The starting design is an antibody Fv modelled against an ASCH domain-containing protein from the Patescibacteria group. Its heavy chain sits mainly on a helical stretch of the target, while its light chain lies across a strand and nearby loops.

Target sequence: MTKTHTVSIREVDRKFFKAIKDGTKITETRAATEKYRAIKEGDILDFVCGKDHVQKKVVGVKLFRTVEEMAGELGIKQIMPFVNSLEEMKQIYYSFPNYKEKIEEFGLVVFELE

Starting design: VH: EVKLEESGGGLVQPGGSMKLSCVASRFNIDGQIMNWVRQSPEKGLEWVAQIKHEDIGYATHYAESVKGRFTISRDDSKSSVYLQMNNLRAEDTGIYYCTGRTFRNWGQGTLVTVSA VL: DIVMTQAAPSVPVTPGESVSISCRSSKSLVDSMGQNELYWFLQRPGQSPQLLIYRASTRRSGVPDRFSGSGSGTAFTLRISRVEAEDVGVYYCMQKRQVPYTFGAGTKLELK

Backbone model:
């Protein structure tokens, strides 16, 4: 059974929303909390930034323990197209409320998109 | 829809060389890990080589059976992956596939026959 | 290297029957997040391998629910309920826990 999940993107991150919409960003990553662990291959993600929406199909799901492990497998560019270092990527994740702690507790989930 | 297409296979004598190509369409391989897998009646499916992405210096890994003889490379501007095969042996005979990080997308394969 | 063993080289089946295909690994395939890095492929005659199940139990989108994967650690099973003629082919397991990635020798599903 296919489900649709809303995934909010902050206004300050609108460049990532635009990259998802134009197809240059083909992955989405989140701390692997219960909400995001519930998302399965075949489901639809409805990305919302302000009043703007774009829907993408999940064609793959994988868990990672750490940002380092995830970036080593996927590449920084595939995760965050405008980011050039692991440290910068970590700073972006840790800018979300409690995300360092959430990642340490739950790990990360990666959704591959179409 | 993602499409991978291998080419460059054919007949070659033992000790010879051959270069395989894999071109992706409707699929951006930039930043993706890519693999070569081969198949023969004797050994079945055998992973051959992997090339990672620019962020980690295009790091490569090889099956022991081909190490030192095969070189995987990529040209992201052409959405292509290559396999340079040197000092070919009879046991290298098989169908060669390229596939991505998740092994979801495979080409149709290209046949390599190493025979005197 | 992690050795992948599929003990049965072939399994004859009558359409409508259920069948199980076994795969064992020489080392645990569990990663740091508790995921089993075990993959199942079907290769139909004249075709490229196609991914059916990833990480032991997750069906690829578009794969019928009569295919299911189970198992953990070193022992894994692919179950096909109500086998259909289109299911004929060779089933391979593969580990992606560590390079070199390695495949089982395959199990051929044949109609009786």

Every structure and binding effect described here is computed, and none has been measured. Binder residues carry H: or L: for the heavy or light chain, numbered sequentially along each, and target residues have no prefix.

On the helical side, H:His53 and H:Asp55 hydrogen bond to the backbone between Glu73 and Ile76. Along the strand, L:Met33 and L:Gln35 rest against Leu63. Salt bridges link H:Arg101 to Glu73 and Glu112, H:Arg104 to Glu41, and L:Glu37 to Lys62. Each variant is built from and compared with the parent, meaning the best design so far.

H:Ile33 rests against Glu73, and L:Ser32 hydrogen bonds to Glu69 and, through its backbone, Arg65. Would I regret ordering H:I33R with L:S32V?

Prediction: Probably; binding gets worse. No reliable pose emerges, so the new contacts are unknown. Arginine may crowd the isoleucine's site, and valine lacks serine's hydroxyl, but either mutation could be responsible.

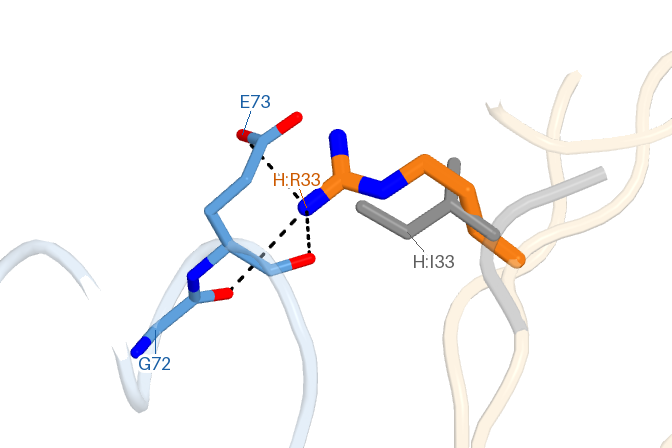
H:I33R near Gly72 and Glu73, with the old side chain gray, the new one orange and target residues blue. In every panel, a dashed line is a polar contact in that particular model; the text follows the consensus of the predictions, so the two can differ.

H:Arg104, in CDR-H3, pairs with Glu41 and hydrogen bonds to the backbone of Val59. Would H:R104Q give me a better binder than the parent?

Prediction: No, a worse binder. Its placement on the target is uncertain. Glutamine can donate hydrogen bonds, but it is shorter and neutral, which suggests that arginine's reach or charge matters here.

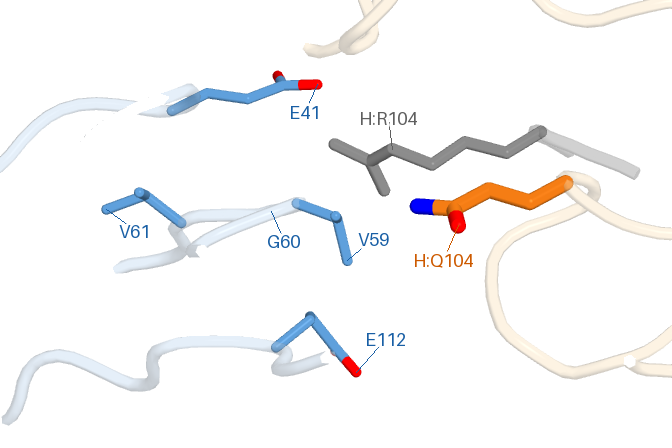
H:R104Q with Glu41, Val59 and Glu112.

H:Asp30, in CDR-H1, lies against Lys77 in a salt bridge, and its backbone bonds to Gln78. Does H:D30Q favour binding or disfavour it?

Prediction: Neither, it seems. The glutamine makes no lasting contact with the target, so the aspartate's interactions may be worth little, as is common for salt bridges exposed to water. The parent stays.

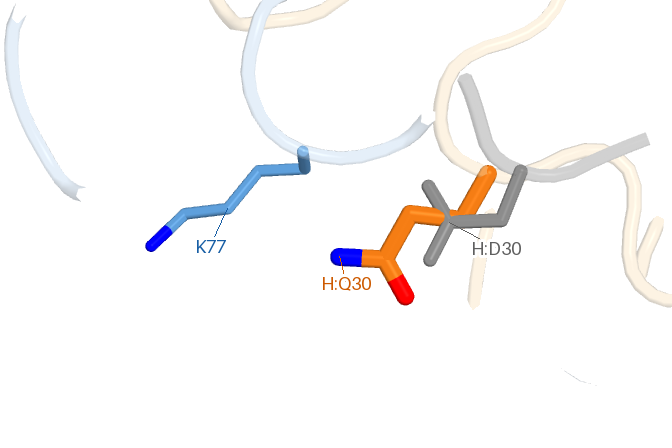
H:D30Q beside Lys77.

H:D30N changes that same partner of Lys77, while H:R104G removes the side chain reaching Glu41 and Val59. Does the pair strengthen, weaken or preserve binding?

Prediction: Weakens, by this estimate. There is no dependable pose to inspect. The glutamine variants make H:Arg104 the likelier source of the loss, although this pair alone cannot separate the two mutations.

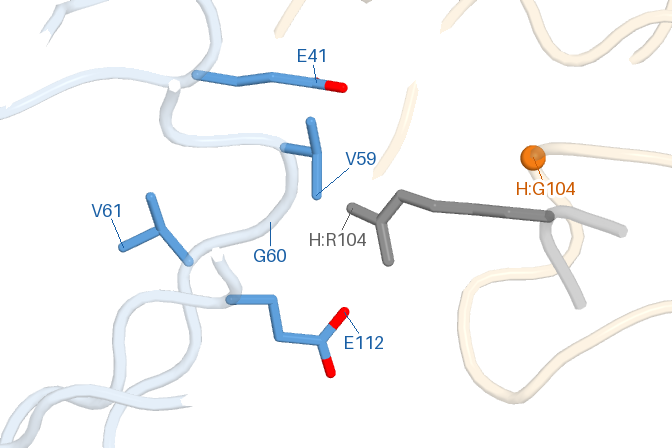
H:R104G with Glu41, Val59 and Glu112.

L:Arg60, in CDR-L2, only grazes Glu41. Does L:R60Y sacrifice binding strength?

Prediction: Yes, strength is sacrificed. The variant cannot be placed with confidence, and so faint an original contact does not explain the loss. Longer-range attraction between arginine and the acidic Glu41 is one possibility.

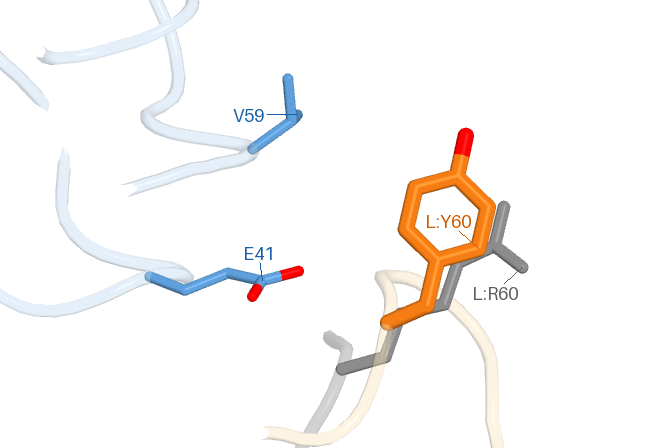
L:R60Y near Glu41 and Val59.

H:Asp55 sits against Gly75 and Ile76, bonding to the latter's backbone, while the framework residue L:Tyr54 touches and hydrogen bonds to Glu41. What is the verdict on H:D55K with L:Y54F?

Prediction: Unfavourable; binding goes down. The new contacts are unresolved, but both mutations remove a hydrogen-bonding group. Lysine's side chain cannot accept a bond from a backbone amide, and phenylalanine has no hydroxyl to offer Glu41. Either loss could matter.

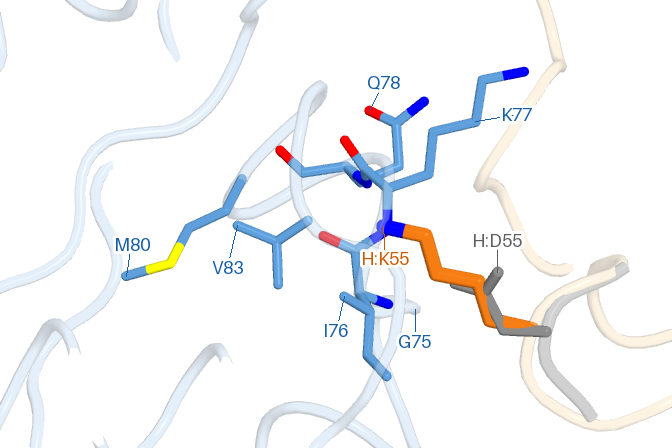
H:D55K laid onto the parent's pose, near Gly75, Ile76, Lys77 and Gln78.

H:Ile33 leans on Glu73, and H:Ile56 brushes Gly72. Would I regret trimming both with H:I33V and H:I56V?

Prediction: Probably; binding gets worse. No convincing pose is found, although each side chain loses just one carbon. Looser packing is a plausible cause, but this variant does not say at which position.

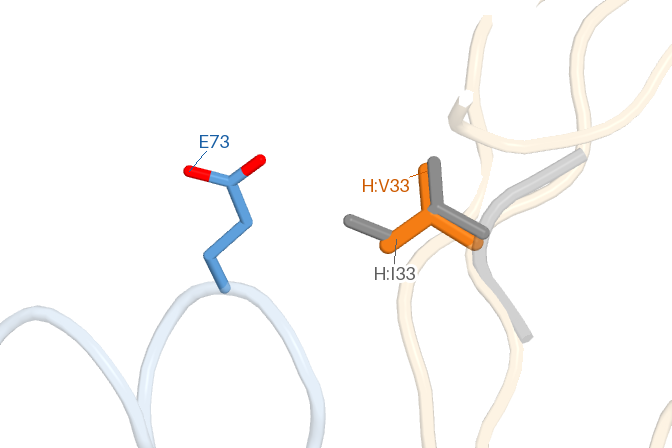
H:I33V beside Glu73.

Would H:R104G alone, deleting the side chain that holds Glu41 and the Val59 backbone, give me a better binder?

Prediction: No, a worse binder. The modelled complex has no settled arrangement. This mutation is therefore enough to do harm without H:D30N. Glycine may also loosen the loop, but lost arginine contacts would account for both the glycine and glutamine results.

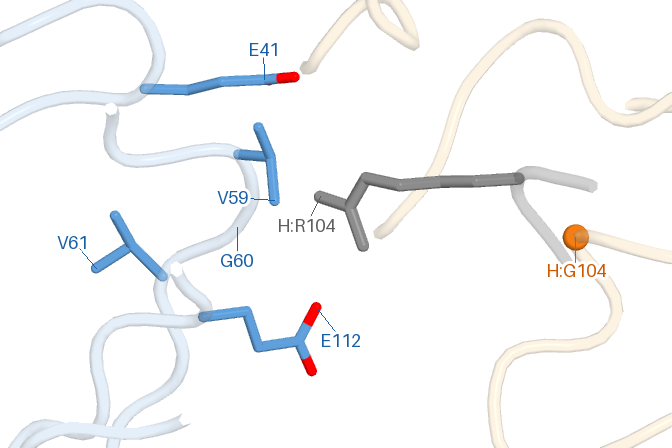
H:R104G beside the stretch from Val59 to Val61, with Glu41 and Glu112.

H:His53 nestles against Leu74 and Gly75 and bonds to the backbone of Glu73 and Gly75, while H:Arg104 pairs with Glu41. Does H:H53W with H:R104E favour binding or disfavour it?

Prediction: Disfavours it. With no trustworthy pose, the reason has to be inferred. Glutamate would put a negative charge near Glu41, and tryptophan may be too bulky for the histidine's site. Since replacing H:Arg104 already hurts, the tryptophan's own effect is unknown.

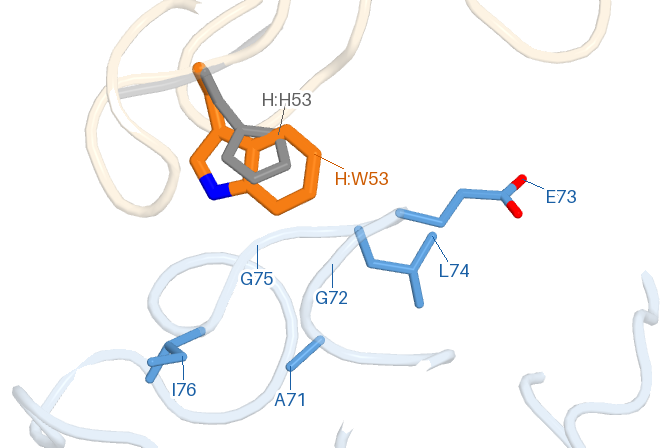
H:H53W laid onto the parent's pose, along the stretch from Ala71 to Ile76.

H:Ile56 makes only glancing contact with Gly72. Does H:I56V by itself strengthen, weaken or preserve binding?

Prediction: Preserves it, by this estimate. Valine skims Gly72 just as isoleucine does, and the mutation is not kept. This points to H:I33V, alone or in combination, as the trouble in the double valine variant.

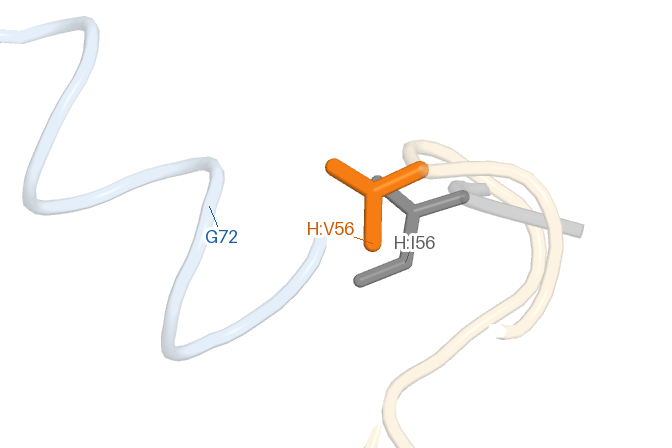
H:I56V beside Gly72.

H:Lys52, in CDR-H2, hardly reaches Gly72. Does H:K52R sacrifice binding strength?

Prediction: No, strength improves greatly. The arginine hydrogen bonds to the backbone of Gly72, and neighbouring H:His53 now presses against that glycine, although H:Asp55 loses its packing with Gly75. The charge is unchanged, so the gain probably comes from geometry: arginine's longer side chain and broad guanidinium group can reach a carbonyl that lysine misses. This variant becomes the parent.

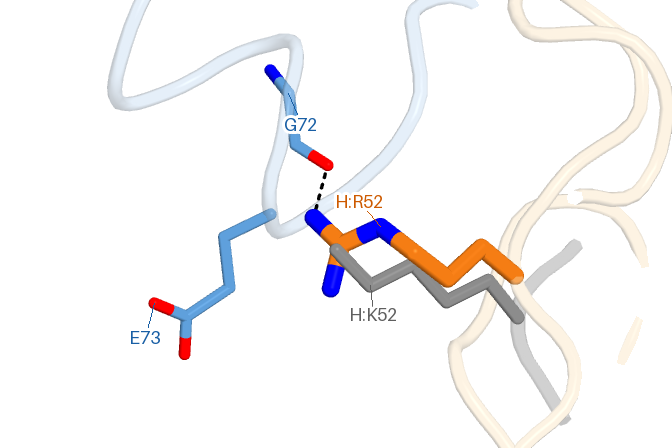
H:K52R with Gly72 and Glu73.

In this parent, H:Asp30 still has its salt bridge with Lys77 and its backbone bond to Gln78. Would I regret ordering H:D30N?

Prediction: Not really; binding is about the same. Asparagine keeps the backbone bond but lets go of Lys77. As with glutamine, the negative charge appears dispensable. The parent keeps its aspartate.

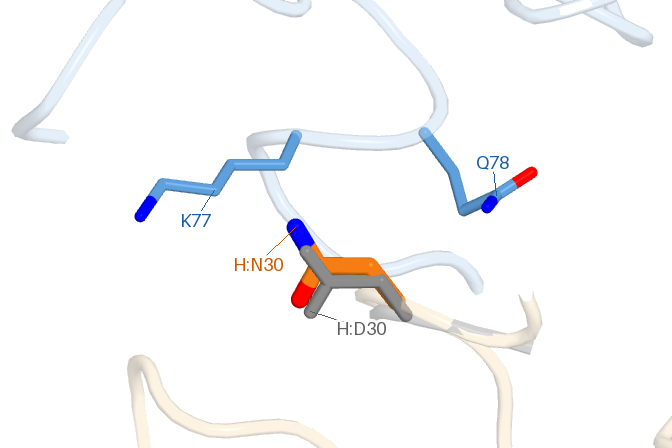
H:D30N with Lys77 and Gln78.

H:Thr102, in CDR-H3, lightly touches Glu112. Would H:T102S give me a better binder than I have now?

Prediction: No, a worse binder. Serine keeps that light touch, but adjacent H:Arg101 no longer packs against Glu73. Threonine's branched side chain may help hold the loop in a shape that positions its neighbour.

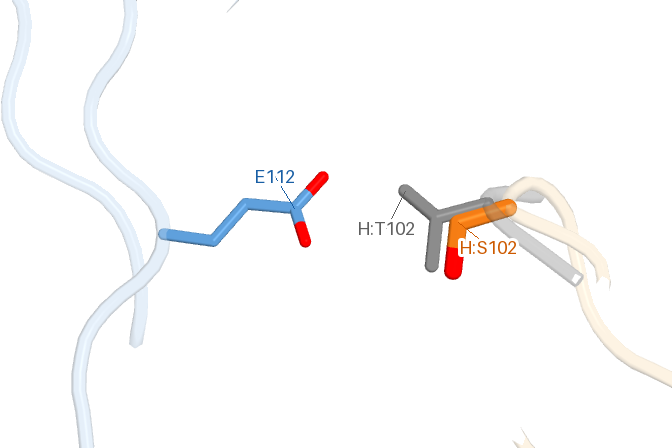
H:T102S beside Glu112.

H:Gly31 has only faint contact with Leu74, Gly75 and Gln78. L:Arg55 bonds to the Val61 backbone and lies against Lys62, bringing two positive charges together. Does H:G31N with L:R55L favour binding or disfavour it?

Prediction: Favours it, by a wide margin. H:Asn31 packs against Lys77, and L:Leu55 keeps contact with Lys62 while giving up the backbone bond. Elsewhere, H:Asp55 regains Gly75 and L:Tyr54 settles onto Gly60, though H:His53 leaves Leu74 and L:Glu37 comes close to the similarly charged Glu73.

Leucine plausibly suits the hydrocarbon stem of Lys62 without repelling its tip, while asparagine adds surface that glycine lacks. Neither mutation is tested alone, so the credit belongs to the pair, and both pass into the new parent.

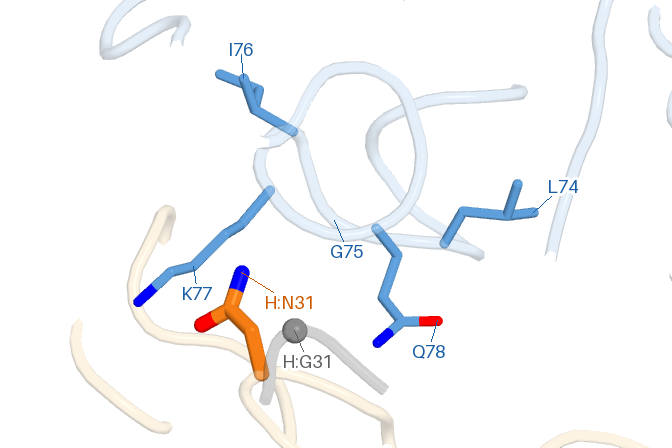
H:G31N along the stretch from Leu74 to Gln78.

H:Asn31 now rests on Lys77, while H:Arg104 bonds to the Val59 backbone and lies against Val59 and Glu112. Does H:N31Y with H:R104G strengthen, weaken or preserve binding?

Prediction: Weakens, by this estimate. Tyrosine maintains the packing with Lys77, but glycine makes no consistent contact. Losing the arginine is the likely cause, given its earlier effect alone, and the tyrosine's contribution remains open.

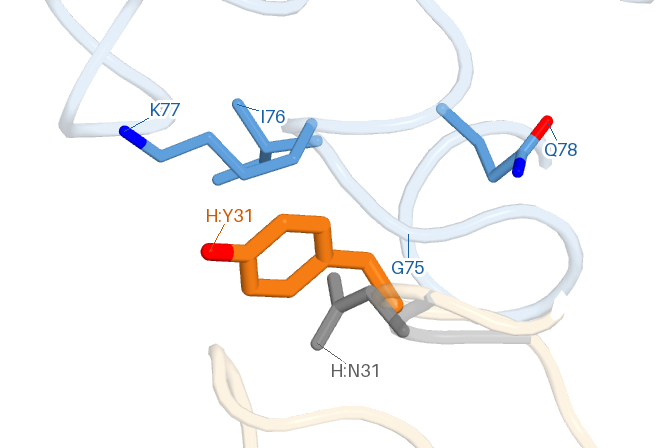
H:N31Y with Gly75, Ile76, Lys77 and Gln78.

The best design overall carries H:G31N, H:K52R and L:R55L. It is predicted to bind far better than the starting design, and its interface is modelled with confidence.

Final design: VH: EVKLEESGGGLVQPGGSMKLSCVASRFNIDNQIMNWVRQSPEKGLEWVAQIRHEDIGYATHYAESVKGRFTISRDDSKSSVYLQMNNLRAEDTGIYYCTGRTFRNWGQGTLVTVSA VL: DIVMTQAAPSVPVTPGESVSISCRSSKSLVDSMGQNELYWFLQRPGQSPQLLIYLASTRRSGVPDRFSGSGSGTAFTLRISRVEAEDVGVYYCMQKRQVPYTFGAGTKLELK

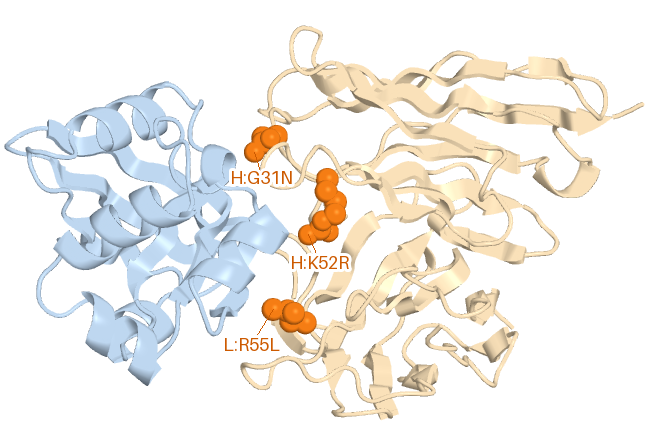
The whole final complex, with the target pale blue, the binder pale orange and side chains that differ from the start as orange spheres.

Against this target, the predictions favour a binder that hydrogen bonds to the backbone from Ala71 to Ile76. H:Arg52 is the clearest single gain, working alongside H:His53 and H:Asp55. Nearby, H:Ile33 seems to need its full bulk against Glu73, and H:Asn31 supplies a neutral contact with Lys77. The charge of H:Asp30 and the extra carbon of H:Ile56 appear optional.

In CDR-H3, they favour a long, positive arginine at H:104 to reach Val59 and Glu112, and a branched threonine at H:102 beside H:Arg101, which pairs with Glu112. On the light chain, the best model places nonpolar L:Leu55 against Lys62 and the hydroxyl of L:Tyr54 at Glu41, with L:Ser32, L:Met33 and L:Gln35 covering Leu63 to Arg65.

The predictions argue against replacing H:Arg104, trimming H:Thr102 or swapping L:Arg60 for tyrosine. More tentatively, since the evidence comes from paired mutations, they discourage a positive charge at L:55 and the removal of hydrogen-bonding groups from H:Asp55, L:Ser32 or L:Tyr54.